Designing an antibody Fv against a DUF2294 protein

The starting design is an antibody Fv that sits across a mostly helical face of a DUF2294 domain-containing protein from Oscillatoriales.

Target sequence: MATLTIQDALTARIKTLYQQQFNHQIHQIIYHSFGNNLIILIENVTTKPEQLLVQFEVQELTREVRTIFDHLIQPQIKLLIEETISTTIIDFLYDTSIQTGRTGIIAIFEPILKESSNNSENINNASAYF

Starting design: VH: EVQLQQSGAELVKPGASVKLSCTASGFTLTVFFIHWVKQRPEQGLEWIGRILPLQDFIKYDPKFQGKATITADTSSNTAYLQLSSLTSEDTAVYYCARTLVKPYWGQGTTLTVSS VL: DIVLTQSQKFMSTSVGDRVSVTCKASQNLDDHLAWYQQKPGQSPKALIYSAKFRYSGVPDRFTGSGSGTDFTLTISNVQSEDLAEYFCQQQYSMTTTFGGGTKLEIK

Residues are numbered sequentially along each chain, not by an antibody numbering scheme. VL lies along the target from L4 to Q25, while VH CDR-H1 and CDR-H2 cover the helix from H71 to L79. CDR-H3 reaches between the two stretches, touching target R13, L17, L80 and E83. All structures here are predicted, and every verdict on binding is computed from them, not measured.

1. What do VL Y49→P and VL Y92→R do? Predicted affinity decreases sharply. In the parent sequence, framework Y49 rests against target R13, and Y92 in CDR-L3 lies against target Q19, hydrogen-bonding to it through the backbone. The variant cannot be placed reliably, so its contacts are unknown. Losing either ring could matter, and proline may also distort the strand leading into CDR-L2.

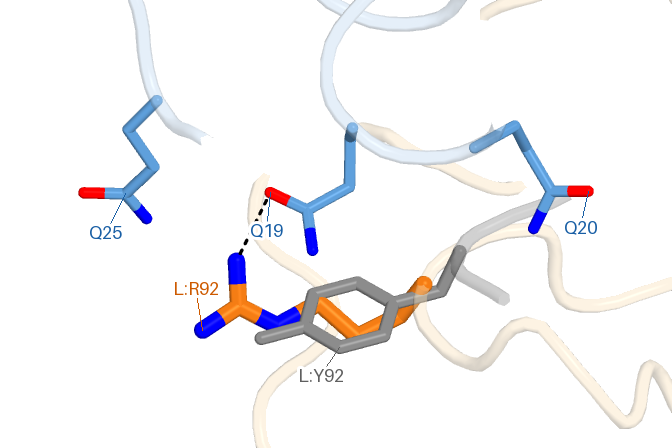
VL Y92→R near target Q19, Q20 and Q25, with the old side chain in gray, the new one in orange and target residues in blue. These views use one predicted model apiece and draw its polar contacts as dashes; the discussion ignores those that don't recur across predictions.

2. How do VL S50→D and VL F53→W fare in CDR-L2? They are predicted to be strongly deleterious. S50 hydrogen-bonds to target T16, and F53 covers a patch formed by target L4, D8, A9 and A12. Again, no trustworthy binding position emerges. Added charge or bulk may fit poorly against this stretch of helix, but the two effects cannot be separated.

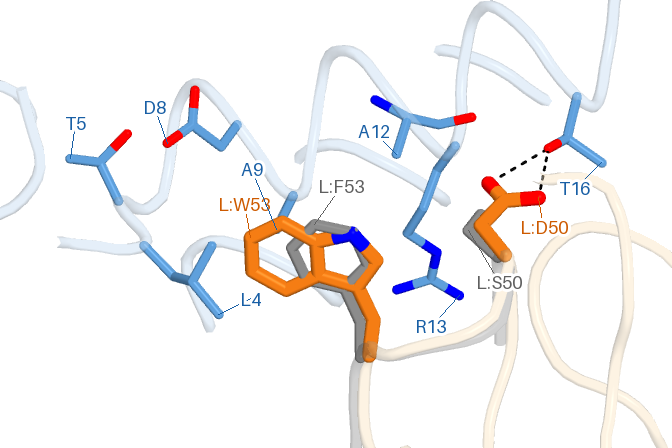
VL F53→W and S50→D beside target L4, D8, A9, A12 and T16.

3. What about VL D31→N with VL M94→F? The pair is expected to hurt. D31 in CDR-L1 only grazes target A12, and N31 makes no lasting contact. M94 in CDR-L3 brushes target Q20 and Q21, whereas F94 forms a backbone-to-backbone hydrogen bond with Q20. That bond does not involve the new ring, and the contacts leave the decline unexplained.

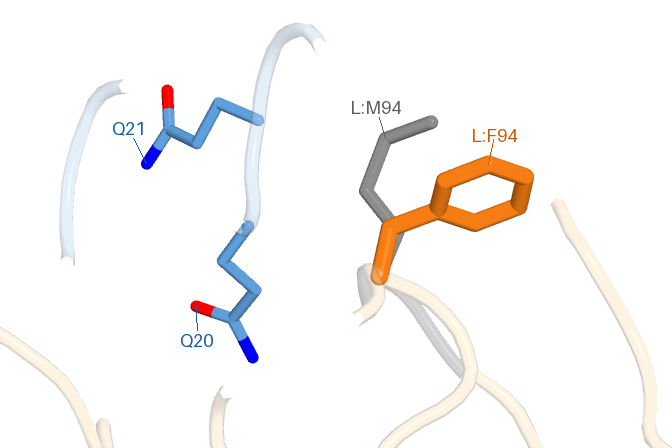
VL M94→F beside target Q20 and Q21.

4. What follows from VH Q55→Y and VL Y92→F? Predicted affinity increases, and this variant becomes the parent sequence. In CDR-H2, Q55 hardly reaches target I68, but Y55 packs against it and hydrogen-bonds to target H71. F92 keeps the tyrosine's contacts with target Q19, and VL M94 gains a backbone hydrogen bond to target Q20. The fuller contact at VH 55 is a plausible source of the gain, though it is not tested alone.

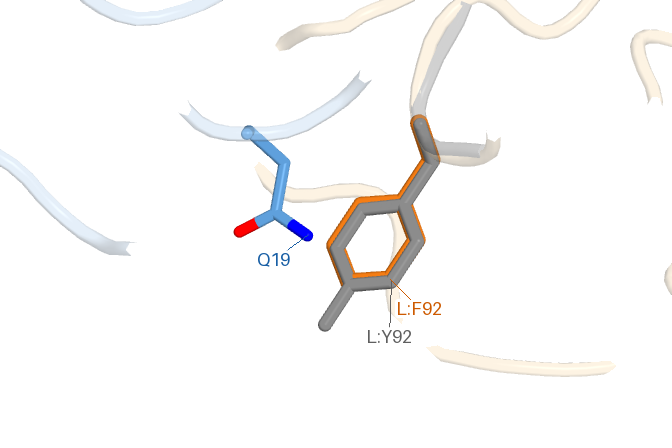
VL Y92→F beside target Q19.

5. How does CDR-L3 respond to VL Q91→E and VL M94→E? The mutations are predicted to be beneficial, and both are carried forward. Q91 skims target T16 and Q20, while E91 settles against T16. E94 loses the methionine's contact with target Q21 and, in this model, the backbone bond to Q20. Elsewhere, VH Y55 now packs against target H71, and VH K102 forms a salt bridge with target E83. Neither glutamate makes a salt bridge itself, so the benefit may be partly indirect.

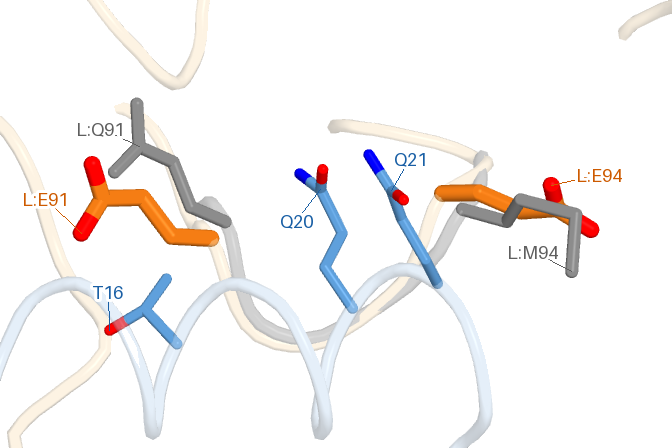
VL Q91→E and M94→E with target T16, Q20 and Q21.

6. What happens with VH Y55→F and VL H32→S? Predicted affinity falls steeply. F55 touches target I68 and L72, but has no hydroxyl to bond with H71. In CDR-L1, S32 keeps a hydrogen bond to target T16 yet gives up the histidine's packing across K15, T16 and Q19. VH L100 also loses target L17 and Q20. Serine probably leaves too much helix uncovered, although both mutations could contribute.

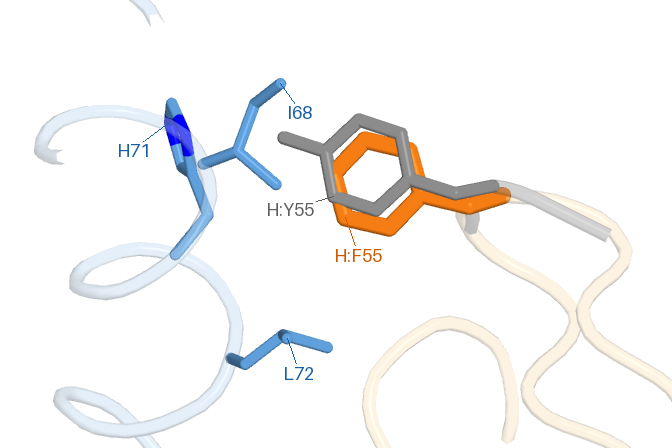
VH Y55→F beside target I68, H71 and L72.

7. What is the effect of VH V31→A and VL T96→S? They are predicted to be neutral, so the parent sequence stays. V31 in CDR-H1 rests on target P75, where the shorter alanine makes only glancing contact. In CDR-L3, T96 grazes target Q20 and S96 has no stable contact. Neither trimmed side chain seems to contribute much.

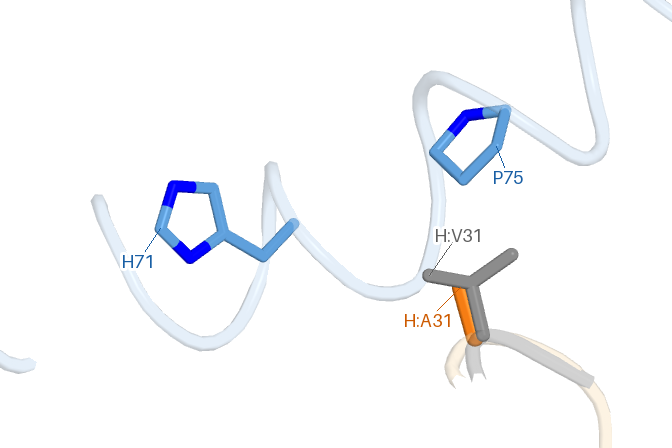
VH V31→A near target H71 and P75.

8. How do VH R98→Y and VL F53→W, Y55→D and S93→V work together? They are expected to hurt, and the Fv docks differently. W53 leaves the patch around target A9 for H71 and P75, while V93 moves from target Q20 to E82, S86 and T87. VH 98 and VL 55 lose their faint contacts with target L79 and R13, respectively. Tryptophan may not suit the original patch, but with the whole interface rearranged, no single cause stands out.

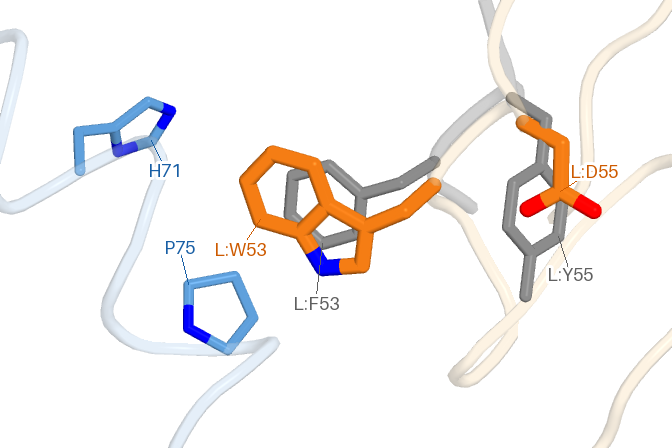
VL F53→W and Y55→D with target H71 and P75, the old binder overlaid on the new pose.

9. What do VH F33→I and VH K102→N change? Predicted affinity holds steady, and neither is kept. F33 in CDR-H1 spans target Q21 and L72, while I33 reaches only L72. In CDR-H3, N102 still touches target E83 but, being uncharged, cannot keep the salt bridge. Nearby contacts reshuffle, with VH V101 replacing VH L100 against target L17. The salt bridge looks dispensable.

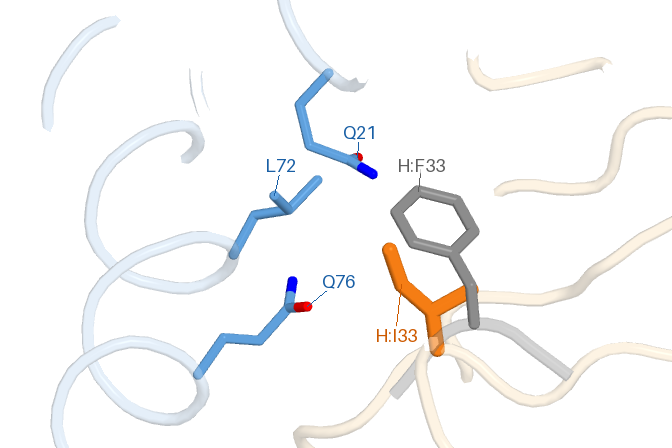
VH F33→I among target Q21, L72 and Q76.

10. What comes of VH F33→W, L52→I and L100→I with VL H32→F? The set is expected to help, and it becomes the parent sequence. F32 covers target K15, T16 and Q19 as histidine did, without the hydrogen bond. Given the serine variant, this suggests that a ring matters more here than a polar group. W33 keeps target Q21 but leaves L72, which VH Y55 now touches. Both isoleucines make lighter contact than the leucines did, and the salt bridge to target E83 disappears. These contacts do not clearly account for the gain.

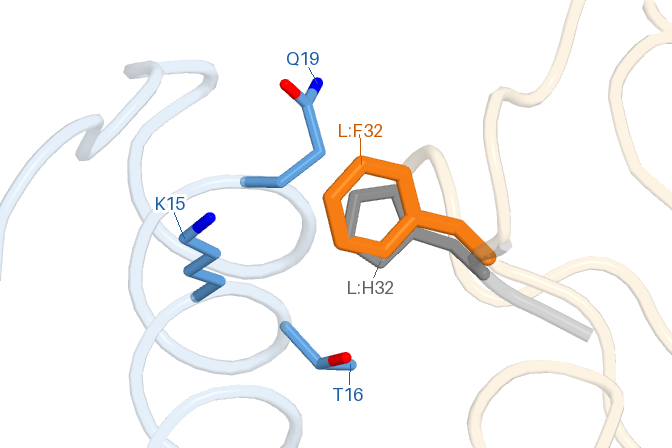
VL H32→F with target K15, T16 and Q19.

11. What about VH I52→K with VL Y49→H, E94→D and T96→I? Predicted affinity decreases. K52 trades a faint contact with target L72 for a hydrogen bond to Q21, and H49 stays against target R13. D94 loses the backbone bond to target Q20 that E94 makes in the current parent sequence, and I96 drifts out of contact. VL E91 gains a salt bridge with target R13, but VH W33 loses target Q21 and VH Y55 loses target H71. The new polar contacts apparently do not make up for the losses.

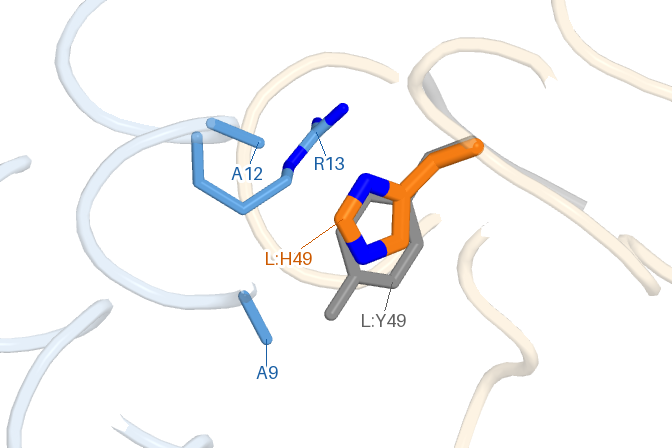
VL Y49→H near target A9, A12 and R13.

12. How do VL Y49→R and VL F53→L fare? They are predicted to be highly deleterious. R49 still touches target R13, but now two positive charges sit close together. L53 only brushes target D8 and A12, leaving much of the phenylalanine's patch bare. VL S50 also loses its bond to target T16, and VL K52 slips off target L4. Repulsion and poorer coverage probably loosen this region together.

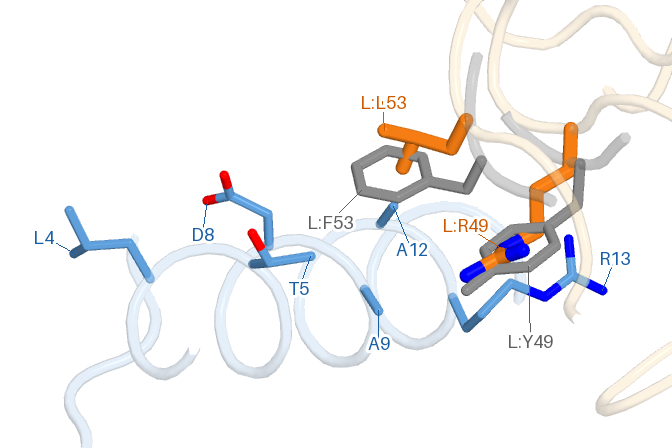
VL F53→L and Y49→R beside target L4, D8, A9, A12 and R13.

13. What results from VH Y55→L and VL K52→Q? The pair is predicted to be neutral and is not adopted. L55 keeps target I68 but gives up H71 and L72, while VH W33 and L54 take over L72. In CDR-L2, Q52 touches target L4 as lysine did. The hydrogen bond to H71 thus seems optional, at least when neighbors compensate.

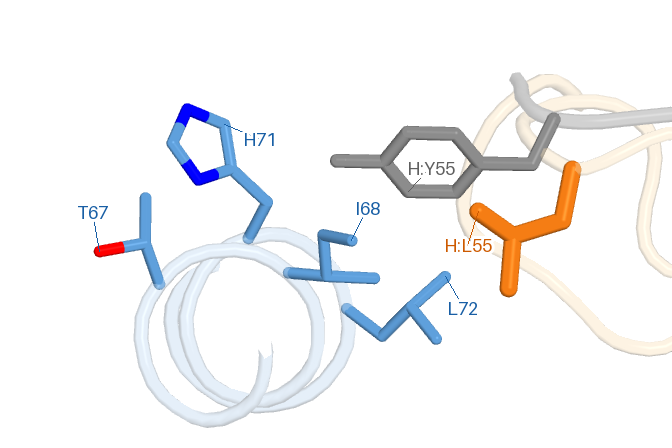
VH Y55→L near target I68, H71 and L72.

14. What do VH V31→D and VL F92→Y do? Predicted affinity is essentially unchanged, so the parent sequence stands. D31 sits on target P75 as valine does, and the restored Y92 has the same contacts with target Q19. VH 31 appears to tolerate charge, and the hydroxyl at VL 92 seems unimportant.

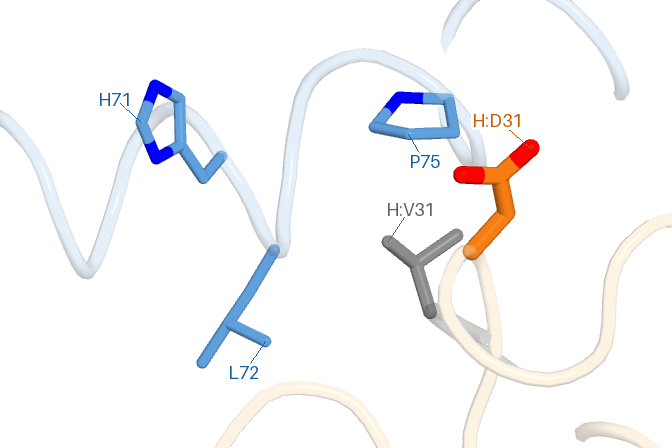
VH V31→D beside target H71, L72 and P75.

15. What happens with VH F32→W and VL S50→R, S56→T and E94→D? They are expected to hurt considerably. W32 keeps target L79, D94 keeps the backbone bond to target Q20, and T56 loses only a marginal contact with target E83. R50 abandons target T16 to lie against A12 and bond to its backbone, while VL F32 loses target K15 and VL K52 loses target L4. The long arginine may crowd a spot suited to serine, though it is not tested alone.

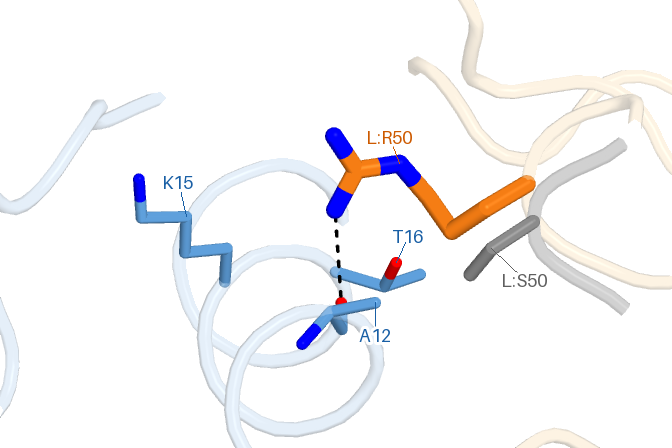
VL S50→R near target A12, K15 and T16.

16. How do VH V31→T and VH W33→F compare? They are predicted to be neutral, and the parent sequence is retained. Threonine, shaped much like valine, stays on target P75, and F33 touches target Q21 as tryptophan does. The larger ring therefore seems unnecessary.

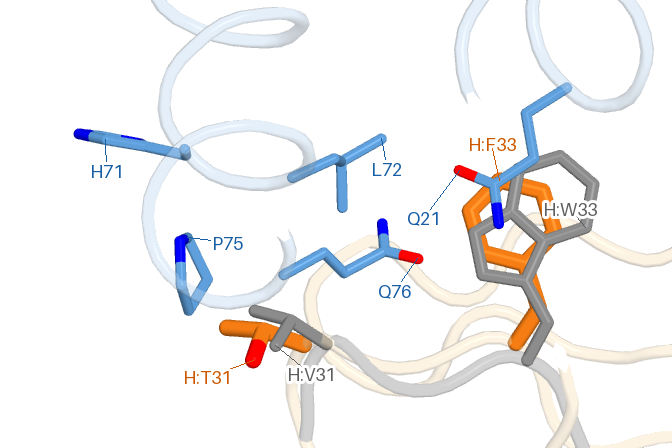
VH V31→T and W33→F with target Q21, L72 and P75.

The best design is variant 10, which carries VH F33→W, L52→I, Q55→Y and L100→I with VL H32→F, Q91→E, Y92→F and M94→E. Its interface is modelled with confidence, and its predicted affinity is far higher than that of the starting design.

Final design: VH: EVQLQQSGAELVKPGASVKLSCTASGFTLTVFWIHWVKQRPEQGLEWIGRIIPLYDFIKYDPKFQGKATITADTSSNTAYLQLSSLTSEDTAVYYCARTIVKPYWGQGTTLTVSS VL: DIVLTQSQKFMSTSVGDRVSVTCKASQNLDDFLAWYQQKPGQSPKALIYSAKFRYSGVPDRFTGSGSGTDFTLTISNVQSEDLAEYFCQQEFSETTTFGGGTKLEIK

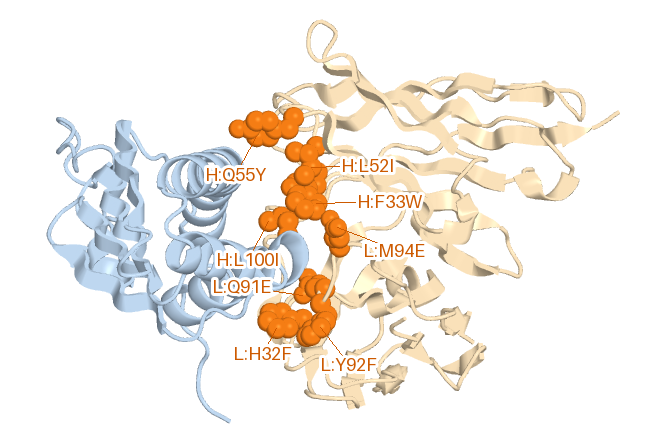
The whole final complex, with the target in pale blue, the binder in pale orange and side chains that differ from the start as orange spheres.

For this target, the predictions favor aromatic rings along the helix from D8 to Q19: VL F53 over A9 and A12, VL Y49 against R13, VL F32 across K15, T16 and Q19, and phenylalanine or tyrosine at VL 92 against Q19. Small, polar VL S50 fits beside target T16, and the glutamates at VL 91 and 94 are favored as a pair.

On VH, they favor tyrosine or leucine at 55 against target I68, with F32 and V101 supplying hydrophobic contact around target L79. VH 31 accepts varied small side chains, VH 33 accepts several hydrophobic ones, and VH 102 need not be charged.

The changes to avoid, all tested only in combination, are charge at VL 50, replacing VL Y49 (especially with proline or arginine), tryptophan or leucine at VL 53, serine at VL 32 and arginine at VL 92.